Student: The target is a DUF4326 domain-containing protein from Ravarandavirus.

Target sequence: MQPPIIIASQRNLSPLLGYTDVRCDRASVLGNPFELTHESQRPQVCAAYKDYFGRNLVASIFTPGEPVKVGSYGLQIARTFKNPTPQQFVAELNRLYDLALSGVKLRLLCWCKPLPCHVDTIQEYLLFSIGYKVEIAPCQIKLF

Starting binder: MKFKKLTDEEILELLREFIREYLEVVEETEDFSEEERDEKLARHLSRLVDLFQRAKRNGYNPRVVRKIKILIIGIAFRYWDDPDPVRDFLNQ

Here is the predicted structure of the unmutated complex.
Amino acid sequence: MQPPIIIASQRNLSPLLGYTDVRCDRASVLGNPFELTHESQRPQVCAAYKDYFGRNLVASIFTPGEPVKVGSYGLQIARTFKNPTPQQFVAELNRLYDLALSGVKLRLLCWCKPLPCHVDTIQEYLLFSIGYKVEIAPCQIKLF
Amino acid sequence: MKFKKLTDEEILELLREFIREYLEVVEETEDFSEEERDEKLARHLSRLVDLFQRAKRNGYNPRVVRKIKILIIGIAFRYWDDPDPVRDFLNQ
Repeated sequence: MQPPIIIASQRNLSPLLGYTDVRCDRASVLGNPFELTHESQRPQVCAAYKDYFGRNLVASIFTPGEPVKVGSYGLQIARTFKNPTPQQFVAELNRLYDLALSGVKLRLLCWCKPLPCHVDTIQEYLLFSIGYKVEIAPCQIKLF
Repeated sequence: MKFKKLTDEEILELLREFIREYLEVVEETEDFSEEERDEKLARHLSRLVDLFQRAKRNGYNPRVVRKIKILIIGIAFRYWDDPDPVRDFLNQ
């Protein structure tokens, strides 16, 4: 009934009973490395974050891992970007995954909503990973 | 890549080897048409999905099985600029 993973902007954040807030801005290892210096870049920034996200997942199998290089996307990198290792990145995702699997409802916090942002990728990953709904539902498959 | 009884660490090393091969394919296909590159990468992904399902079926450590799932999602997110990575994973 209530969605297990939702997104909200911190700008006008109101308390929401039943949800645990999780920062996904640059205070988090899941923070977006890419600065949005012009609104026209938003699709490129979101796509770059999704690629960066996938690269962290893949690289996490190696120990110890070096931070994923973010300079190849042709985007400005935020000064406050934490530059996590893939292991640190996935450890935070695993923490959120475990909470969600145990029935904790998560509200992922960004600064960008209702505009598309990197947290869309995080939400997509978590919903996919926990098998939300009968997640193989035909409508989800058809979206492909 | 054998389905004798492997320890957790043996499976992890097999996964590392698999990912090294994947990364080589990514690098080698940098100049390919998008269609050709996607075909080769999707083939690699299919092998990993098969490993995931076999590992589940043979009762391997759930934490190891989850690591395979994480790798599958990581590869899928890179194949599609479209935010729906579930197609290959869920259709297998």

All structures and binding effects here are predictions from computer-generated interfaces, not measurements.

The first trial changes the binder's aspartate 82 to serine and phenylalanine 89 to tyrosine. What happens?

Tutor: Predicted affinity increases, and this design becomes the reference. Neither old residue had a steady contact. Ser82, in a loop, now hydrogen-bonds to target Glu124, which an aspartate might repel. Tyr89, in helix 4, lies against target Leu143 and Phe144 and hydrogen-bonds to the backbone of Ile141 and Leu143. The binder also repositions, so neither substitution can take the credit alone.

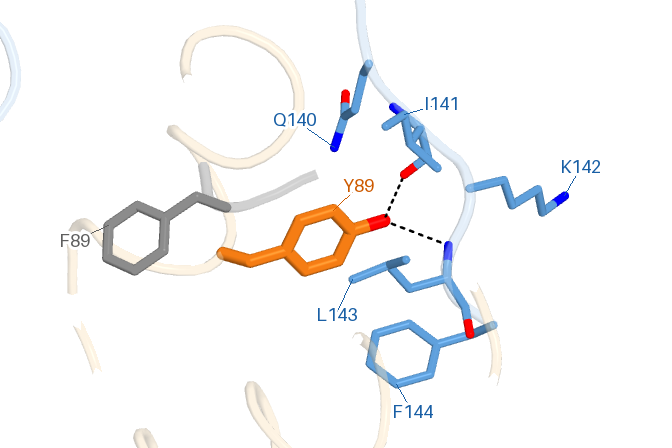
Phenylalanine 89 to tyrosine near target Ile141, Leu143 and Phe144, with the old binder overlaid on the new pose, the old side chain gray, the new orange and the target blue. The close-ups each come from a single predicted structure, whose polar contacts are dashed; the discussion ignores those that don't recur across predictions.

Student: What about arginine 78 to glutamate with aspartate 84 to glutamate?

Tutor: Predicted affinity is essentially unchanged, so the reference stays. In helix 3, Arg78 formed a salt bridge with target Asp51 but sat near the positive Arg55. Glu78 gives up both and hydrogen-bonds to Arg55's backbone. In helix 4, Glu84 escapes Asp84's proximity to the negative target Glu124 and only grazes Phe128. Gains and losses may cancel.

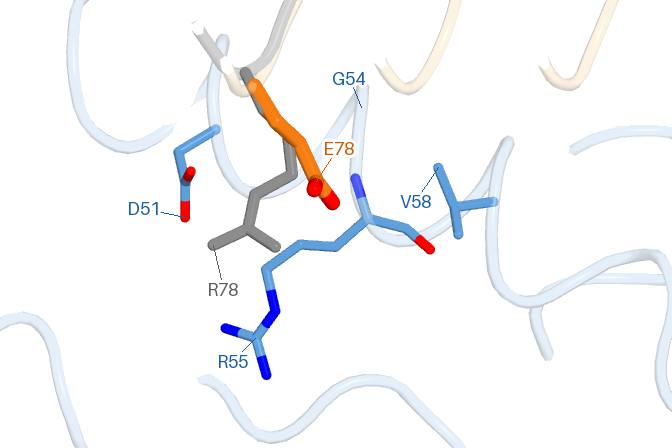
Arginine 78 to glutamate beside target Asp51, Gly54 and Arg55.

Student: And isoleucine 70 to threonine with isoleucine 73 to lysine?

Tutor: Predicted affinity decreases sharply, and both are discarded. These helix 3 isoleucines rested on target Leu57. Thr70 still does, and reaches Ile61. Lys73 keeps target Tyr125 and Phe128 and hydrogen-bonds to Ser129, but leaves Leu57. The binder shifts, and its helix 1 loses contacts with target Val58 and Ile61. Polar groups probably suit this hydrophobic surface poorly.

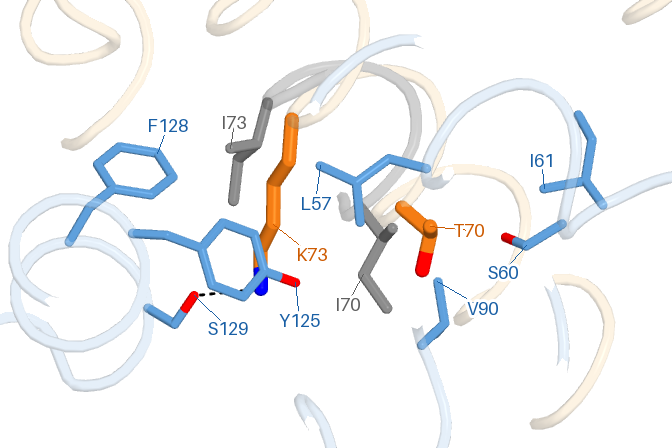
Isoleucine 70 to threonine and isoleucine 73 to lysine among target Leu57, Ile61, Tyr125 and Phe128.

Student: How does isoleucine 70 to valine fare with phenylalanine 77 to tyrosine?

Tutor: Predicted affinity holds steady, and we keep the reference. Val70 preserves the nonpolar contact with target Leu57. Further along helix 3, Tyr77 loses target Lys50 but stays among Phe53, Thr121, Glu124 and Tyr125. It gains a hydrogen bond to Glu124 while binder Ser82 loses its own, which may be an even trade.

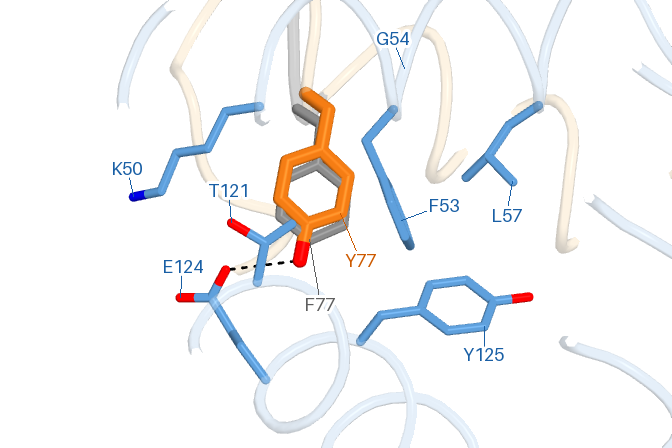
Phenylalanine 77 to tyrosine amid target Phe53, Thr121, Glu124 and Tyr125.

Student: What comes of arginine 16 to lysine and alanine 42 to isoleucine?

Tutor: There is no real change in predicted affinity, so neither is kept. In helix 1, Lys16 lies against target Ile61 and Phe62 as arginine did, but lacks the hydrogen bond to Ile61's backbone. A long side chain may be enough here. In helix 2, Ala42 only brushed target Leu143, and Ile42 adds just a glancing contact with Lys142.

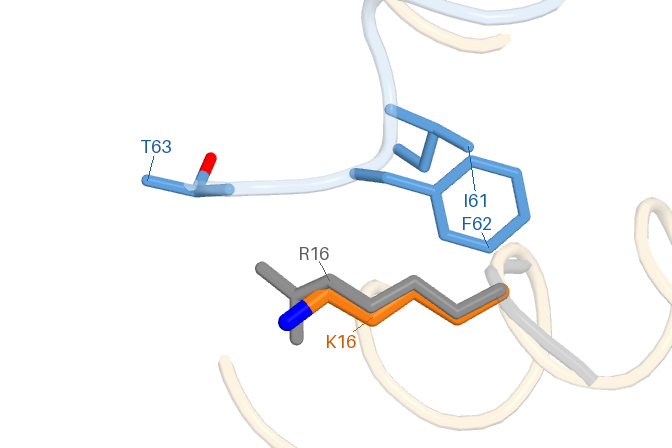
Arginine 16 to lysine next to target Ile61 and Phe62.

Student: Suppose we change arginine 16 to asparagine and leucine 71 to phenylalanine.

Tutor: That brings a large decrease in predicted affinity, and the reference stands. The short Asn16 loses the hydrogen bond and target Phe62, and hardly reaches Ile61. Phe71, in helix 3, retains leucine's contacts with target Val58 and Ile61, yet binder Ile19 parts from Val58 and Arg20 from Phe62. Lost reach, added bulk or both could be loosening helix 1.

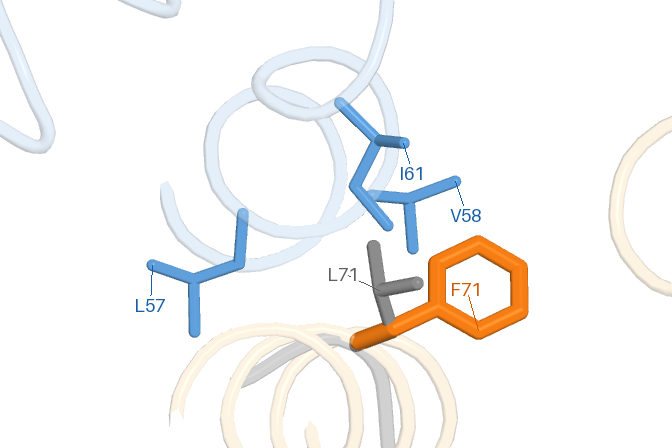
Leucine 71 to phenylalanine facing target Leu57, Val58 and Ile61.

Student: Next is leucine 15 to valine with aspartate 81 to asparagine.

Tutor: Predicted affinity stays level, and neither carries forward. Val15, in helix 1, touches target Ile61 as leucine did. Loop residue 81 still lies against target Lys50 and hydrogen-bonds to it through the binder's backbone, which needs no side-chain charge.

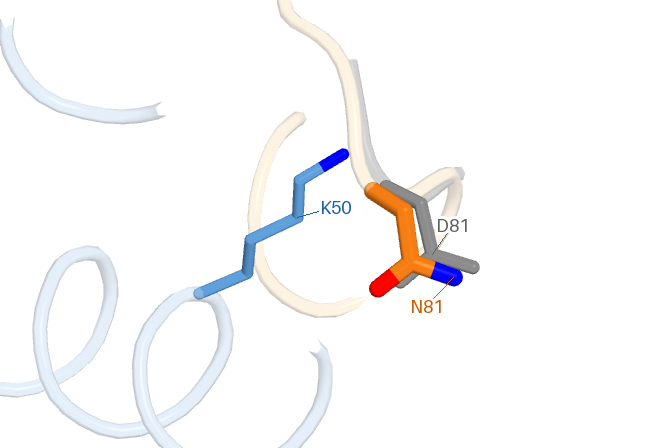
Aspartate 81 to asparagine beside target Lys50.

Student: What about arginine 66 to histidine and leucine 71 to valine?

Tutor: The pair leaves predicted affinity about the same and is set aside. In helix 3, His66 keeps arginine's contact with target Tyr97 and hydrogen-bonds to Asn94 instead of Tyr125. The smaller Val71 holds target Ile61 but loses Val58, apparently at little cost.

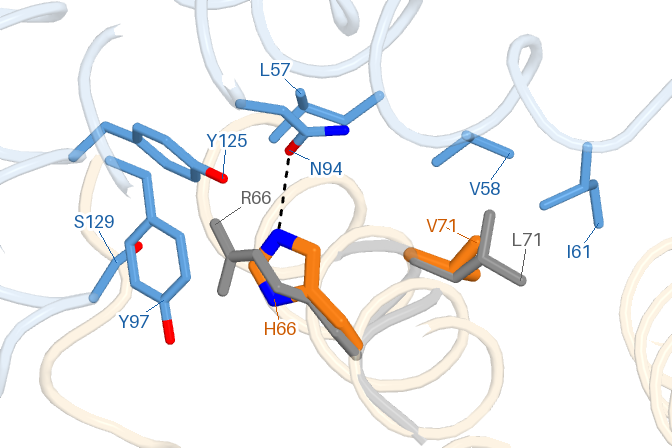
Arginine 66 to histidine and leucine 71 to valine near target Val58, Ile61, Asn94, Tyr97 and Tyr125.

Student: And serine 46 to methionine with aspartate 88 to glutamine?

Tutor: Predicted affinity hardly moves, so the reference remains. Ser46, in helix 2, only skimmed target Leu143 and Phe144, as Asp88 in helix 4 did Gln140. Neither replacement finds a lasting contact, and there was probably little to lose.

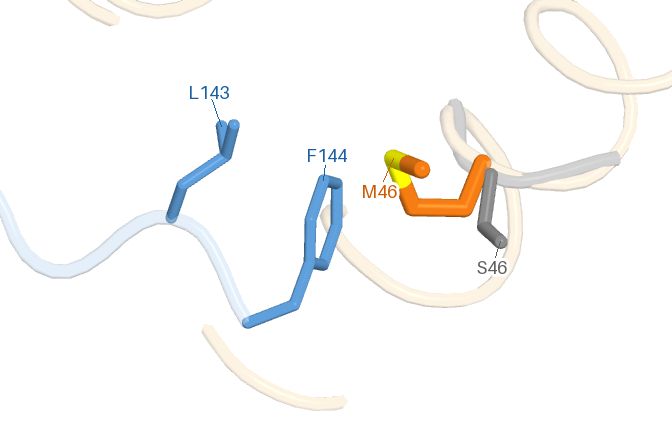
Serine 46 to methionine near target Leu143 and Phe144.

Student: What follows from proline 85 to phenylalanine and valine 86 to leucine?

Tutor: Predicted affinity increases, giving us a new reference. Both sit in helix 4. Phe85 meets target Ile141, as proline did, but offers more hydrophobic surface. Leu86 keeps valine's faint contact with target Phe128 and also brushes Leu143. Binder Asn91 gains a hydrogen bond to Phe128's backbone, while Pro83 leaves target Glu124. A snugger helix 4 is plausible, though these modest contact changes don't fully explain the gain.

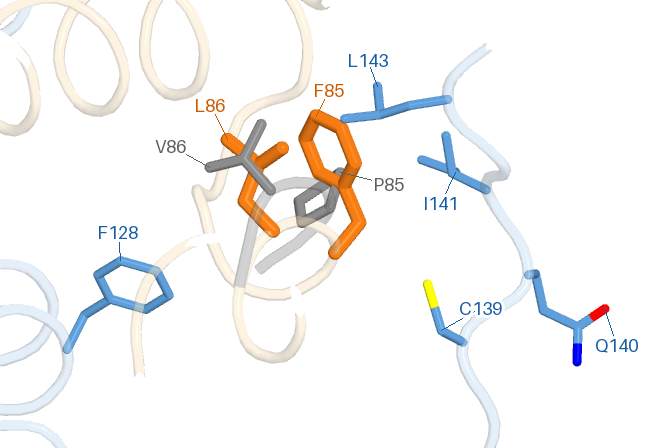
Proline 85 to phenylalanine and valine 86 to leucine near target Phe128, Ile141 and Leu143.

Student: How about aspartate 81 to glycine with aspartate 84 to glutamate?

Tutor: No appreciable change in predicted affinity results, and both are dropped. Even without a side chain, Gly81 keeps the backbone hydrogen bond to target Lys50. Glu84 again trades the like charge of target Glu124 for a light touch on Phe128, suggesting that this repulsion matters little.

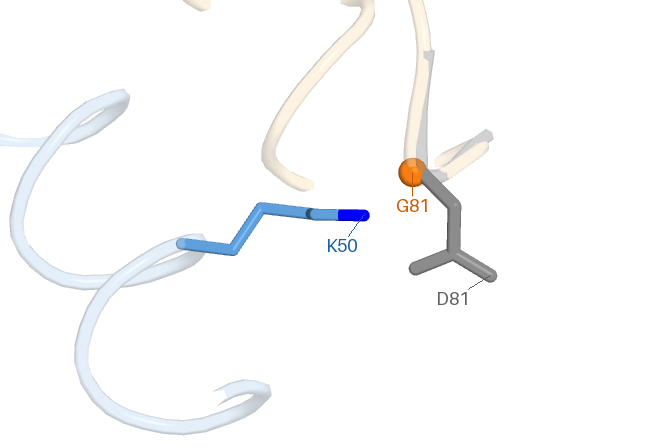
Aspartate 81 to glycine beside target Lys50.

Student: And lysine 69 to methionine with leucine 71 to valine?

Tutor: Predicted affinity is similar, so we stay with the reference. In helix 3, Met69 exchanges lysine's hydrogen bond to the backbone of target Ser129 for nonpolar contact with Phe128. Val71 again keeps target Ile61 and loses Val58. Binder Asn91's hydrogen bond also disappears, so it seems dispensable.

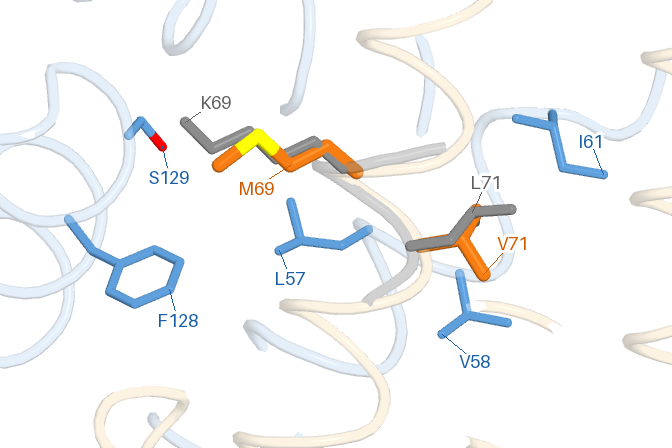
Lysine 69 to methionine and leucine 71 to valine near target Val58, Ile61, Phe128 and Ser129.

Student: What if leucine 71 to valine comes with asparagine 91 to tyrosine?

Tutor: Predicted affinity is about level, and the pair is not adopted. Here Val71 reaches both target Val58 and Ile61. Tyr91, in the binder's tail, keeps the hydrogen bond to target Phe128's backbone, adds another to Ser129's, and leans against Phe128 and Gly131. Why these additions bring no gain is unclear.

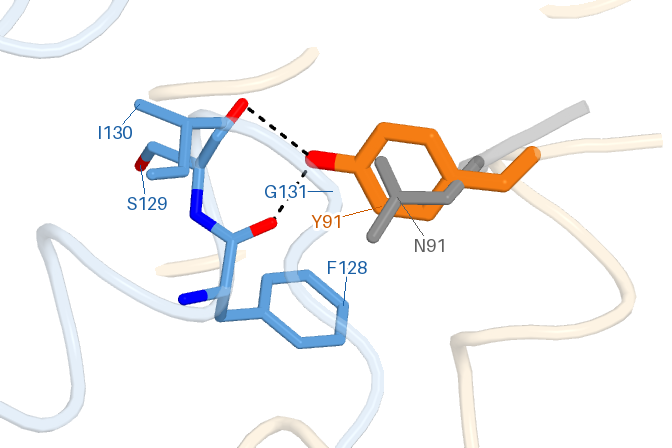
Asparagine 91 to tyrosine alongside target Phe128, Ser129 and Gly131.

Student: What happens with arginine 87 to alanine and leucine 90 to asparagine?

Tutor: Predicted affinity decreases steeply, so the reference is retained. Both helix 4 residues lay against target Phe128, and Arg87 also hydrogen-bonded to Tyr132's backbone. Ala87 has no stable contact, while Asn90 puts a polar amide against Phe128. The binder moves, and its Asp81 and Ser82 lose their hydrogen bonds to target Lys50 and Glu124. Covering Phe128 probably helps anchor this region, though either substitution could be responsible.

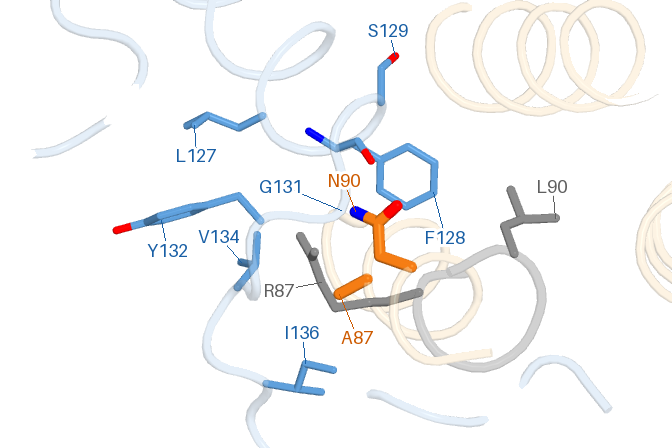
Arginine 87 to alanine and leucine 90 to asparagine near target Phe128 and Tyr132.

Student: And leucine 71 to phenylalanine with leucine 90 to arginine?

Tutor: The decrease in predicted affinity is large, and neither is kept. The charged Arg90 loses leucine's contact with target Phe128. Phe71 adds target Phe62 to Val58 and Ile61, but the binder shifts, pulling its Arg16 from Ile61 and Ile19 from Val58. That last loss accompanied Phe71 before, hinting at crowding, although phenylalanine is never tried alone.

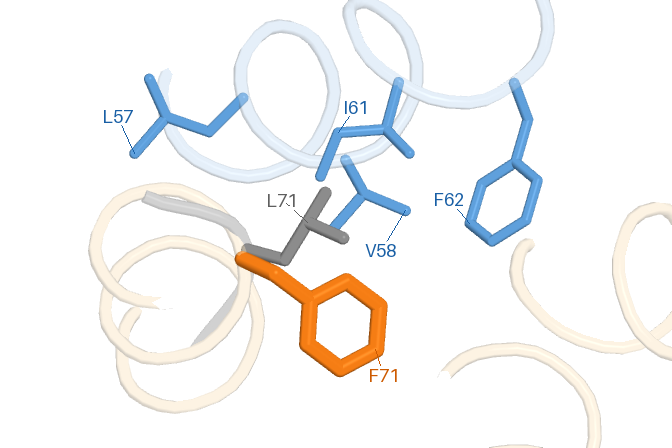
Leucine 71 to phenylalanine beside target Val58, Ile61 and Phe62.

Student: What about arginine 78 to asparagine and tyrosine 89 to alanine?

Tutor: Predicted affinity is much as before, and the reference stays. Asn78 gives up the salt bridge to target Asp51 and the like-charge contact with Arg55, remaining by Gly54 and hydrogen-bonding to Arg55's backbone. Ala89 loses tyrosine's contact with target Leu143, so that ring appears unnecessary in this setting.

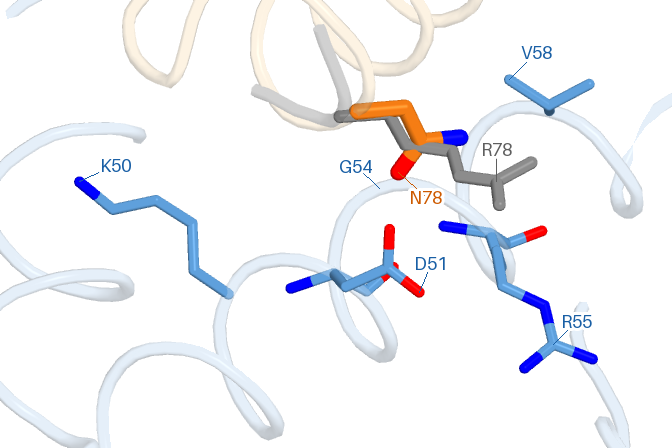
Arginine 78 to asparagine near target Asp51, Gly54 and Arg55.

Student: Which design is best overall?

Tutor: The one carrying aspartate 82 to serine, proline 85 to phenylalanine, valine 86 to leucine and phenylalanine 89 to tyrosine. Its predicted affinity is far above the starting binder's, and its interface is modelled with confidence.

Final binder: MKFKKLTDEEILELLREFIREYLEVVEETEDFSEEERDEKLARHLSRLVDLFQRAKRNGYNPRVVRKIKILIIGIAFRYWDSPDFLRDYLNQ

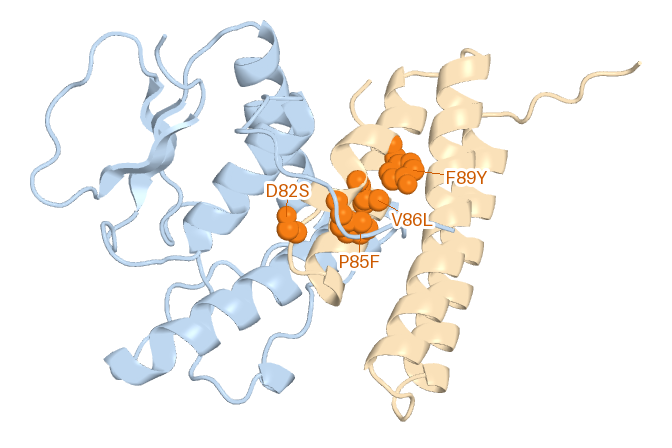
The final complex, with the target pale blue, the binder pale orange and side chains that differ from the start as orange spheres.

Student: So what does this target want from a binder?

Tutor: The predictions favor a hydrophobic helix 3 laid across the target's helices, though paired substitutions make each assignment an inference. That means aliphatic residues at binder positions 70 and 73 over target Leu57, an aromatic at 77 by Phe53 and Tyr125, and leucine or valine at 71 against Ile61. Helix 1 covers target Val58, Ile61 and Phe62, with nonpolar residues at 15 and 19 and a long arginine or lysine at 16.

On the other side, they favor binder Arg87 and Leu90 over target Phe128, Ser82 near Glu124, and the larger hydrophobic pair at 85 and 86 toward Ile141 and Leu143. Binder positions 66, 69, 78, 81, 84, 89 and 91 appear more forgiving.

The combinations to avoid, judging by predicted affinity, make 70 and 73 polar, pair a bulky ring at 71 with a short residue at 16 or a charge at 90, or strip the long and hydrophobic side chains from 87 and 90.